Editing an antibody against a molybdopterin synthase sulfur carrier subunit

Our target is the molybdopterin synthase sulfur carrier subunit from an Actinomycetes bacterium: MPTIRIPPILRPEAGNNRQVETGGSTVREALNELVTTYPGLANRIFAGDELPQFLNVFIDGQDVRLFDGLDTAVSPGTTVILLPAVAGGAR

We start from this antibody Fv, with its heavy chain (HC) and light chain (LC) each numbered sequentially: VH: EVQLVESGGGLVQPGGSLRLSCAASGFTFNYHSIHWVRQAPGKGLEWVAKINAGGGTTYYADSVKGRFTISADTSKNTAYLQMNSLRAEDTAVYYCSRRGSGDLYLYFAYWGQGTLVTVSS VL: DIQMTQSPSSLSASVGDRVTITCRASQDISDKLAWYQQKPGKAPKLLIYSADNLQSGVPSRFSGSRSGTDFTLTISSLQPEDFATYYCQQVDNTSPYTFGQGTKVEIK

Computed backbone of the complex, before any changes:
């Protein structure tokens, strides 16, 4: 199962977990399962059907927007890192 | 540099089968979707299918669903389009394509040269 | 399904002319629209993404604009290498990815 690493600022909405195992074969599917489990994350993880500008998602140390974005493939050994975007700000 | 090279086109009778290949290089294949887009002679572009190369998730246009199967071999960085029960209206140049990166990640920035499939008696 | 209605289907123009091509989406697609150029025997080439952003290497005589669900590709001063077929494409929603039927720009 893919593993999603939760940044400290999102952990209160993720049951105070540092990481969560999810199903799915894409970043979108993994994040949808995360949001289904922890609904308070919905507006922190998605802006409509896209990633918000204030959140970066990394696989193998690289932003998924360099690949296929939310449609980027994940596998059982994949760690998906959620990281607040410094340049994007909270607004 | 990103390269996509199609092969496997040819002449086939209605009801026949053909397998196309899209050999990819210059990028991390497992992290991208590969798309097939076709163009009938003198006509416009029609999206056909996509595969998420690493995860294997597939999507098809209604016009080919049940007849075409897209697949990928990540050890060879190659996507395939297996076309069965071919019809005359499947005659087209078939392109494989990949979406761009960064600001371009929704848009088809990379295209192969195309391979011609002719379905005729 | 989102339908893309492109007009005109063809046009004839002279070098130096201002050319406009329009594309209408059957529903709101935000700015998620691309324009492609295709020359005979070649694959499509991305010109404009997100409705009005020029792809790298595309001459500044090309521009895109959006008004609601109506999108326009403009060539401010047509050059000999611009005679080609142009397609719009919507990329809103995951499936299907739909193209306009194309506009052939021919030399007068």
């Amino acid at each position: 199962m893919p593993t999603i690493r939760i940044p400290p600022i999102l952990r209160p909405e993720a049951g105070n977990n540092r990481q969560v195992e999810t199903g799915g074969s894409t970043v979108r599917e993994a994040l949808n399962e995360l949001v289904t489990t922890y609904p308070g994350l919905a507006n922190r993880i998605f802006a409509g059907d896209e990633l918000p500008q204030f959140l970066n998602v990394f696989i193998d140390g690289q932003d998924v927007r360099l690949f296929d974005g939310l449609d980027t493939a994940v596998s059982p050994g994949t760690t998906v890192i959620l990281l607040p975007a410094v340049a994007g700000g909270a607004r | 540099e990103v390269q996509l090279v199609e092969s496997g086109g040819g002449l086939v009778q209605p009801g026949g089968s053909l397998r196309l290949s899209c050999a990819a290089s210059g990028f991390t294949f497992n992290y991208h979707s590969i798309h097939w887009v076709r163009q009938a002679p003198g006509k416009g572009l029609e999206w056909v299918a996509k595969i998420n190369a690493g995860g294997g998730t597939t999507y098809y246009a209604d016009s080919v669903k049940g007849r075409f199967t897209i697949s990928a071999d990540t050890s060879k960085n190659t996507a395939y389009l297996q076309m069965n029960s071919l019809r005359a209206e499947d005659t087209a140049v078939y392109y494989c394509s990949r979406r761009g990166s960064g600001d371009l990640y929704l848009y088809f920035a990379y295209w192969g040269q195309g391979t011609l499939v002719t379905v005729s008696s | 399904d989102i339908q893309m209605t492109q007009s005109p289907s063809s046009l004839s123009a002279s070098v130096g002319d201002r050319v406009t091509i329009t594309c209408r989406a059957s529903q709101d697609i935000s700015d998620k629209l691309a324009w492609y150029q295709q020359k005979p025997g070649k694959a499509p080439k991305l010109l404009i993404y997100s409705a009005d952003n020029l792809q790298s290497g595309v001459p500044s005589r090309f521009s895109g604009s959006r008004s609601g669900t109506d999108f326009t590709l403009t060539i401010s001063s047509l050059q000999p290498e611009d005679f080609a077929t142009y397609y719009c494409q919507q990329v809103d929603n995951t499936s299907p990815y739909t193209f306009g039927q194309g506009t052939k720009v021919e030399i007068k």

Nothing here is measured in a lab; every structure and every effect is a computer prediction.

We begin with HC S33I, in CDR-H1. The starting design has no reliable pose, so we cannot say what HC Ser33 touches. The variant ranks lower. It has no reliable pose either, which leaves us without a structural explanation.

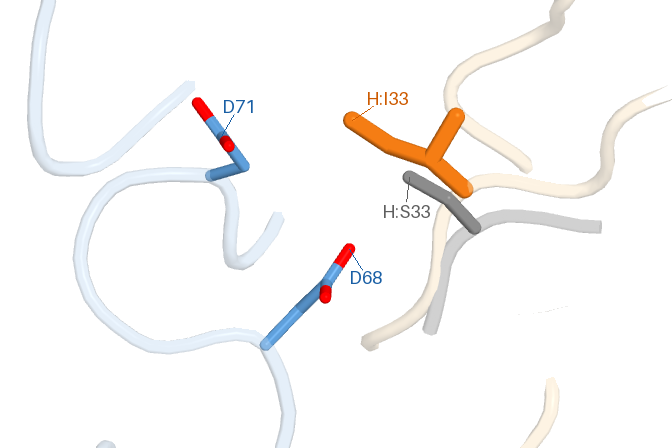
HC S33I with target Asp68 and Asp71; in these close-ups the old side chain is gray, the new one orange and the target's residues blue. Dashes in these pictures mark polar contacts in a single prediction; the text follows the consensus of the predictions, so the two can differ.

Back on the starting sequence, we pair HC T57S in CDR-H2 with HC Y105R in CDR-H3, neither at a position with known contacts. The modelled interaction gets weaker. The antibody still finds no settled placement, and we cannot separate the two edits.

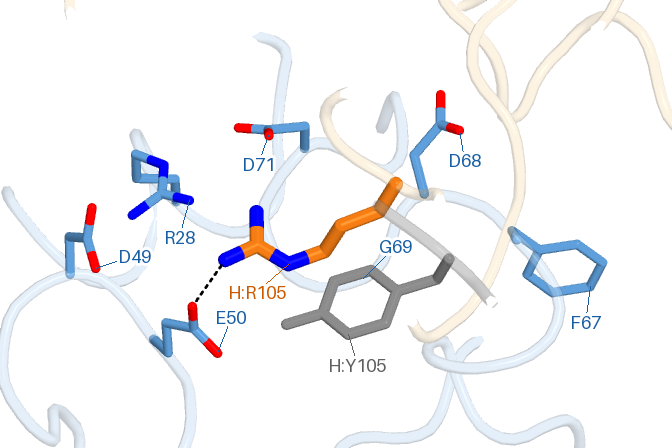
HC Y105R, with target residues including Asp49, Glu50 and Asp68.

Now take HC S101K and HC Y105M, both in CDR-H3, where the old contacts are again unknown. This pair ranks below the parent sequence. With the pose still uncertain, we cannot tell why the two long, flexible side chains do not help.

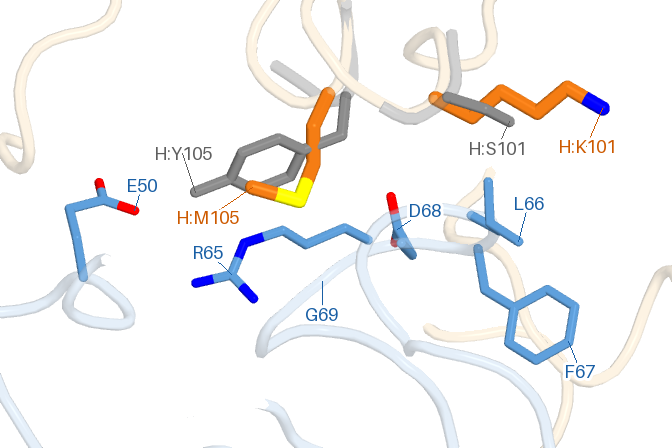
HC Y105M and HC S101K, with target Glu50 and the stretch from Arg65 to Gly69.

HC H32L and HC G100T change CDR-H1 and CDR-H3 together, at residues we cannot yet place on the target. The result is a weaker modelled interaction, and no trustworthy pose emerges to explain it.

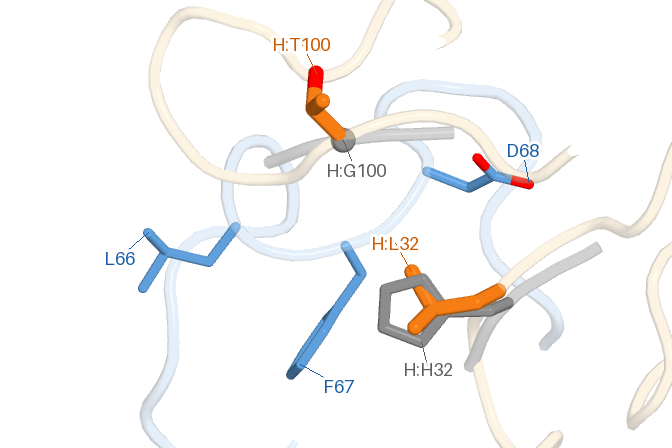
HC H32L and HC G100T, with target Leu66, Phe67 and Asp68.

On the light chain, LC S30D puts a negative charge in CDR-L1, replacing a serine with no established partner. The ranking is essentially unchanged. LC Asp30 makes no lasting contact with the target, which may be why it matters so little. We keep the starting sequence.

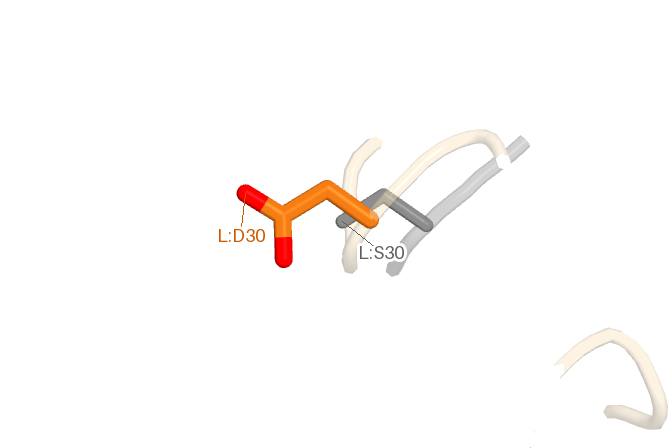
LC S30D, with no target residue near enough to draw.

Next come HC S33V and, in CDR-H2, HC G55W, two hydrophobic replacements for small residues whose contacts are unknown. The variant ranks lower, and its placement stays uncertain. Both variants that remove the HC Ser33 hydroxyl have fallen behind, though here the tryptophan could also be responsible.

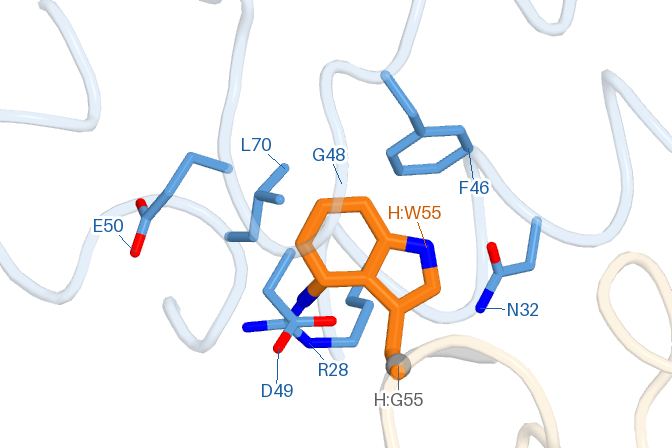
HC G55W, with the old binder laid onto the new pose and target residues including Arg28, Phe46 and Glu50.

Consider HC T28L in CDR-H1 with HC G55N, still on a parent sequence that offers no dependable contacts. The modelled interaction gets stronger, and we now have a pose to read. HC Asn55 hydrogen-bonds to the backbone of target Ser25 and rests against target Ala73, while HC Leu28 grazes target Phe67. A small amide suits exposed loop backbone and may help fix the pose, but we cannot divide the credit. Both edits enter the parent sequence.

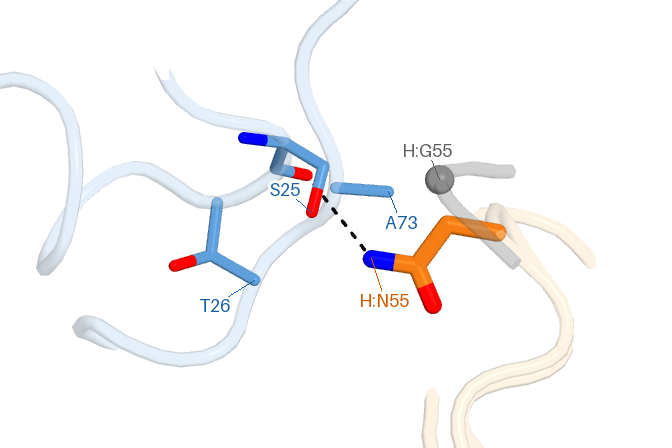
HC G55N, with target Ser25, Thr26 and Ala73.

From there we try HC Y31V and HC Y105K. In CDR-H1, HC Tyr31 hydrogen-bonds to target Asp60, lies against that residue and Phe67, and makes a backbone hydrogen bond with target Asp68. HC Tyr105 hydrogen-bonds to target Glu50 and leans on target Arg65 and Gly69. This variant ranks far lower, and the pose is no longer reliable. Removing two well-connected aromatic rings at once probably costs too much, though either edit could dominate.

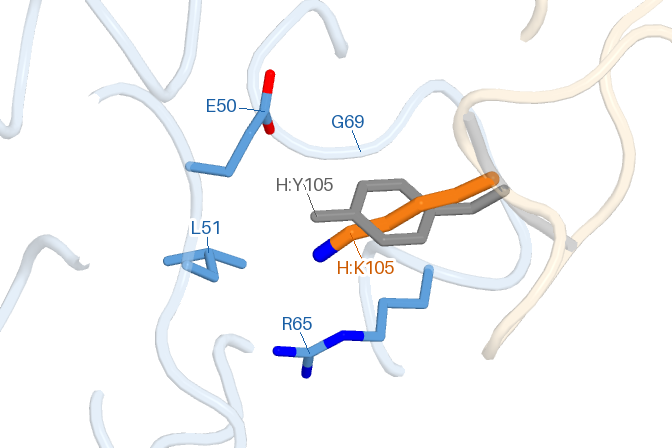
HC Y105K, with the variant laid onto the earlier design's pose and target Glu50, Leu51, Arg65 and Gly69 drawn.

HC Y105N changes just the tyrosine that touches target Glu50, Arg65 and Gly69. It ranks higher. HC Asn105 hydrogen-bonds to the backbone of target Arg65 and Phe67. Nearby, HC Leu106 stops packing against target Glu50, and LC Lys32 gains a salt bridge to that glutamate. The short amide seems to fit the backbone here while leaving the acid free for a charged partner. This single edit earns the credit, and we carry it forward.

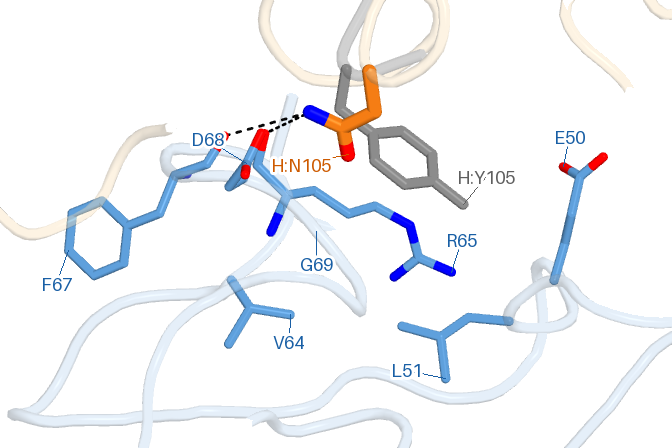
HC Y105N, with target residues including Glu50, Arg65 and Phe67.

Now we combine HC G54S with LC K32R. HC Gly54, in CDR-H2, just brushes target Ala73, and LC Lys32, in CDR-L1, forms salt bridges with target Asp49 and Glu50. The modelled interaction becomes much weaker, with no dependable pose. Arginine keeps the charge, so its broader tip may fit poorly, or the CDR-H2 turn may need glycine. This pair cannot tell us which.

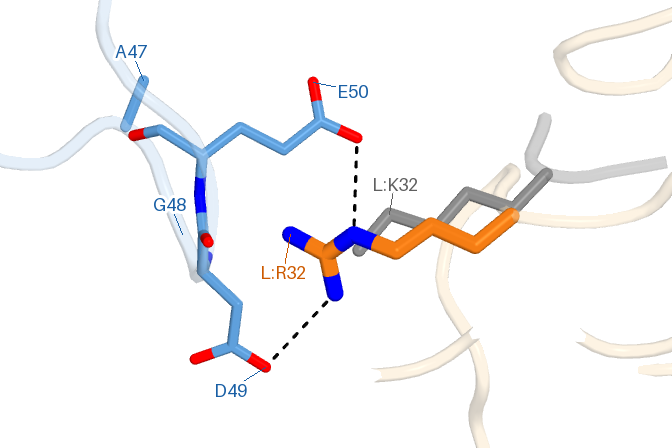
LC K32R, with target Ala47, Gly48, Asp49 and Glu50.

LC V91A trims a CDR-L3 residue that has no persistent contact with the target. Down goes the ranking. The alanine makes no steady contact either, and HC Arg99 actually gains a hydrogen bond to the backbone of target Asp68. The contacts do not explain the loss; perhaps the valine supports the neighboring loops.

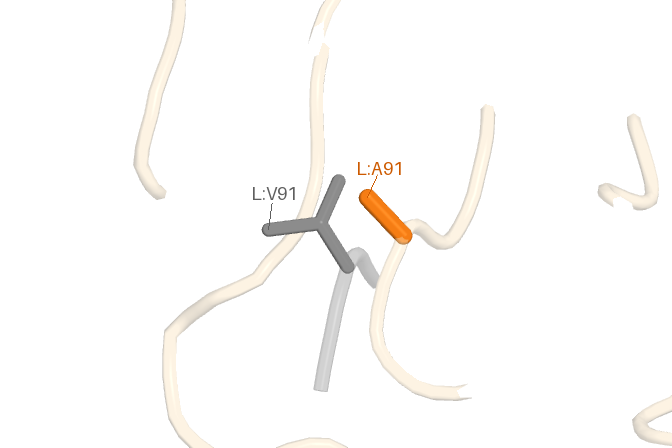
LC V91A, with no target residue within drawing range.

We turn to HC Y31W with HC N52S. HC Tyr31 is touching target Asp60, Phe67 and the Asp68 backbone, while HC Asn52, in CDR-H2, hydrogen-bonds to the backbone of target Asp71. The pair ranks far below the parent sequence and loses its defined placement. Tryptophan is bulkier and lacks the tyrosine hydroxyl, and serine may be too short to reach the backbone, so either could be at fault.

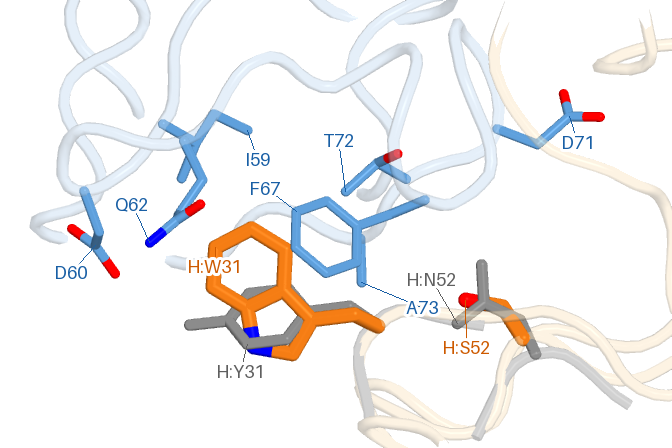
HC Y31W and HC N52S, with target residues including Asp60, Phe67 and Asp71.

In the variant with HC H32Y and HC S101D, we replace a histidine that sits against target Phe67 and a serine in light contact with target Arg65 and Leu66. The modelled interaction weakens sharply, and no convincing pose remains. The larger ring may crowd the phenylalanine, or the added negative charge may be unwelcome on this largely acidic face.

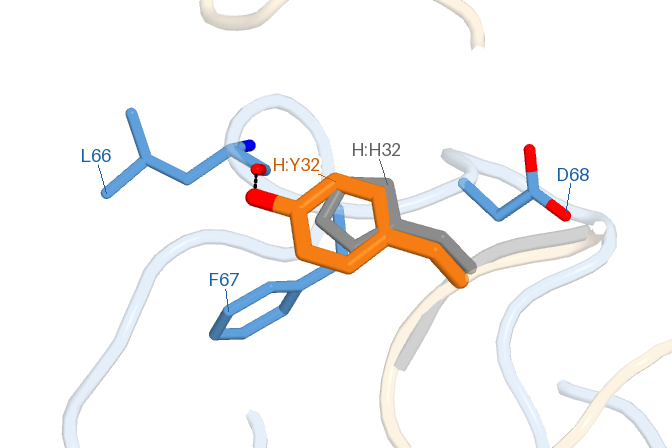
HC H32Y, with target Leu66, Phe67 and Asp68.

Here is HC Y31V again, this time with HC R99Y. The tyrosine has its contacts with target Asp60, Phe67 and Asp68, and HC Arg99, in CDR-H3, forms salt bridges with target Asp68 and Asp71. The ranking falls a long way, and the pose becomes uncertain. Valine cannot supply the tyrosine's side-chain hydrogen bond, and tyrosine cannot supply the arginine's charge. Both losses plausibly matter, though neither is tested alone.

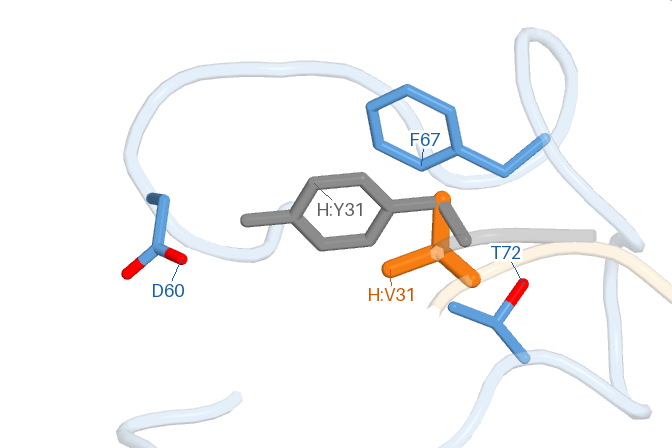
HC Y31V, with target Asp60, Phe67 and Thr72.

Now take HC L106R in CDR-H3 and LC D92R in CDR-L3. HC Leu106 has only a glancing contact with target Glu50, and LC Asp92 sits near target Asp49, a like charge. The modelled interaction gets much stronger. HC Arg106 forms a salt bridge with target Glu50 and hydrogen-bonds to the backbone of target Asp49, although it also approaches the positive target Arg28. LC Arg92 forms a salt bridge with target Asp49, which LC Lys32 lets go.

Elsewhere, HC Asn55 adds a hydrogen bond to the backbone of target Val74, and HC Arg99 packs against target Asp71. HC Tyr31 and HC Asn52 lose their hydrogen bonds to the target backbone. Matching the two acids with positive charges, and removing a repulsion, probably explains the gain, though we cannot apportion it. We keep both edits.

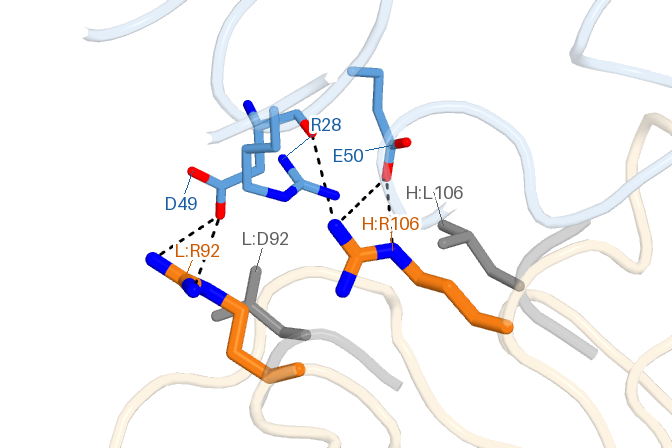
HC L106R and LC D92R, with target Arg28, Asp49 and Glu50.

That variant is the best overall, ranking far above the start with a confidently predicted interface. It carries HC T28L, G55N, Y105N and L106R, together with LC D92R: VH: EVQLVESGGGLVQPGGSLRLSCAASGFLFNYHSIHWVRQAPGKGLEWVAKINAGNGTTYYADSVKGRFTISADTSKNTAYLQMNSLRAEDTAVYYCSRRGSGDLNRYFAYWGQGTLVTVSS VL: DIQMTQSPSSLSASVGDRVTITCRASQDISDKLAWYQQKPGKAPKLLIYSADNLQSGVPSRFSGSRSGTDFTLTISSLQPEDFATYYCQQVRNTSPYTFGQGTKVEIK

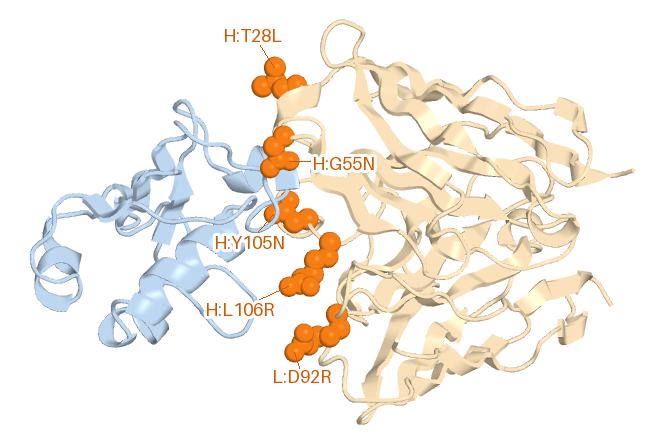
The whole final complex, with the target pale blue, the binder pale orange and the side chains that differ from the start as orange spheres.

So what does this target want? The predictions favor positive side chains facing its acids: LC Arg92 at target Asp49, HC Arg106 and LC Lys32 at target Glu50, and HC Arg99 at target Asp71. Around target Phe67 they favor packing from HC Leu28, Tyr31 and His32, with the tyrosine also hydrogen-bonding to target Asp60.

Elsewhere they favor small polar residues. HC Asn105 meets the backbone of target Arg65 and Phe67, HC Asn55 that of target Ser25 and Val74, and HC Ser101 that of target Leu66, while HC Ser33 hydrogen-bonds to target Asp68.

The predictions argue against an acid facing target Asp49, a hydrophobic replacement for HC Ser33, and trimming LC Val91. They also discourage replacing HC Tyr31, HC Arg99 or LC Lys32, even with a similar side chain, though those warnings come only from paired edits.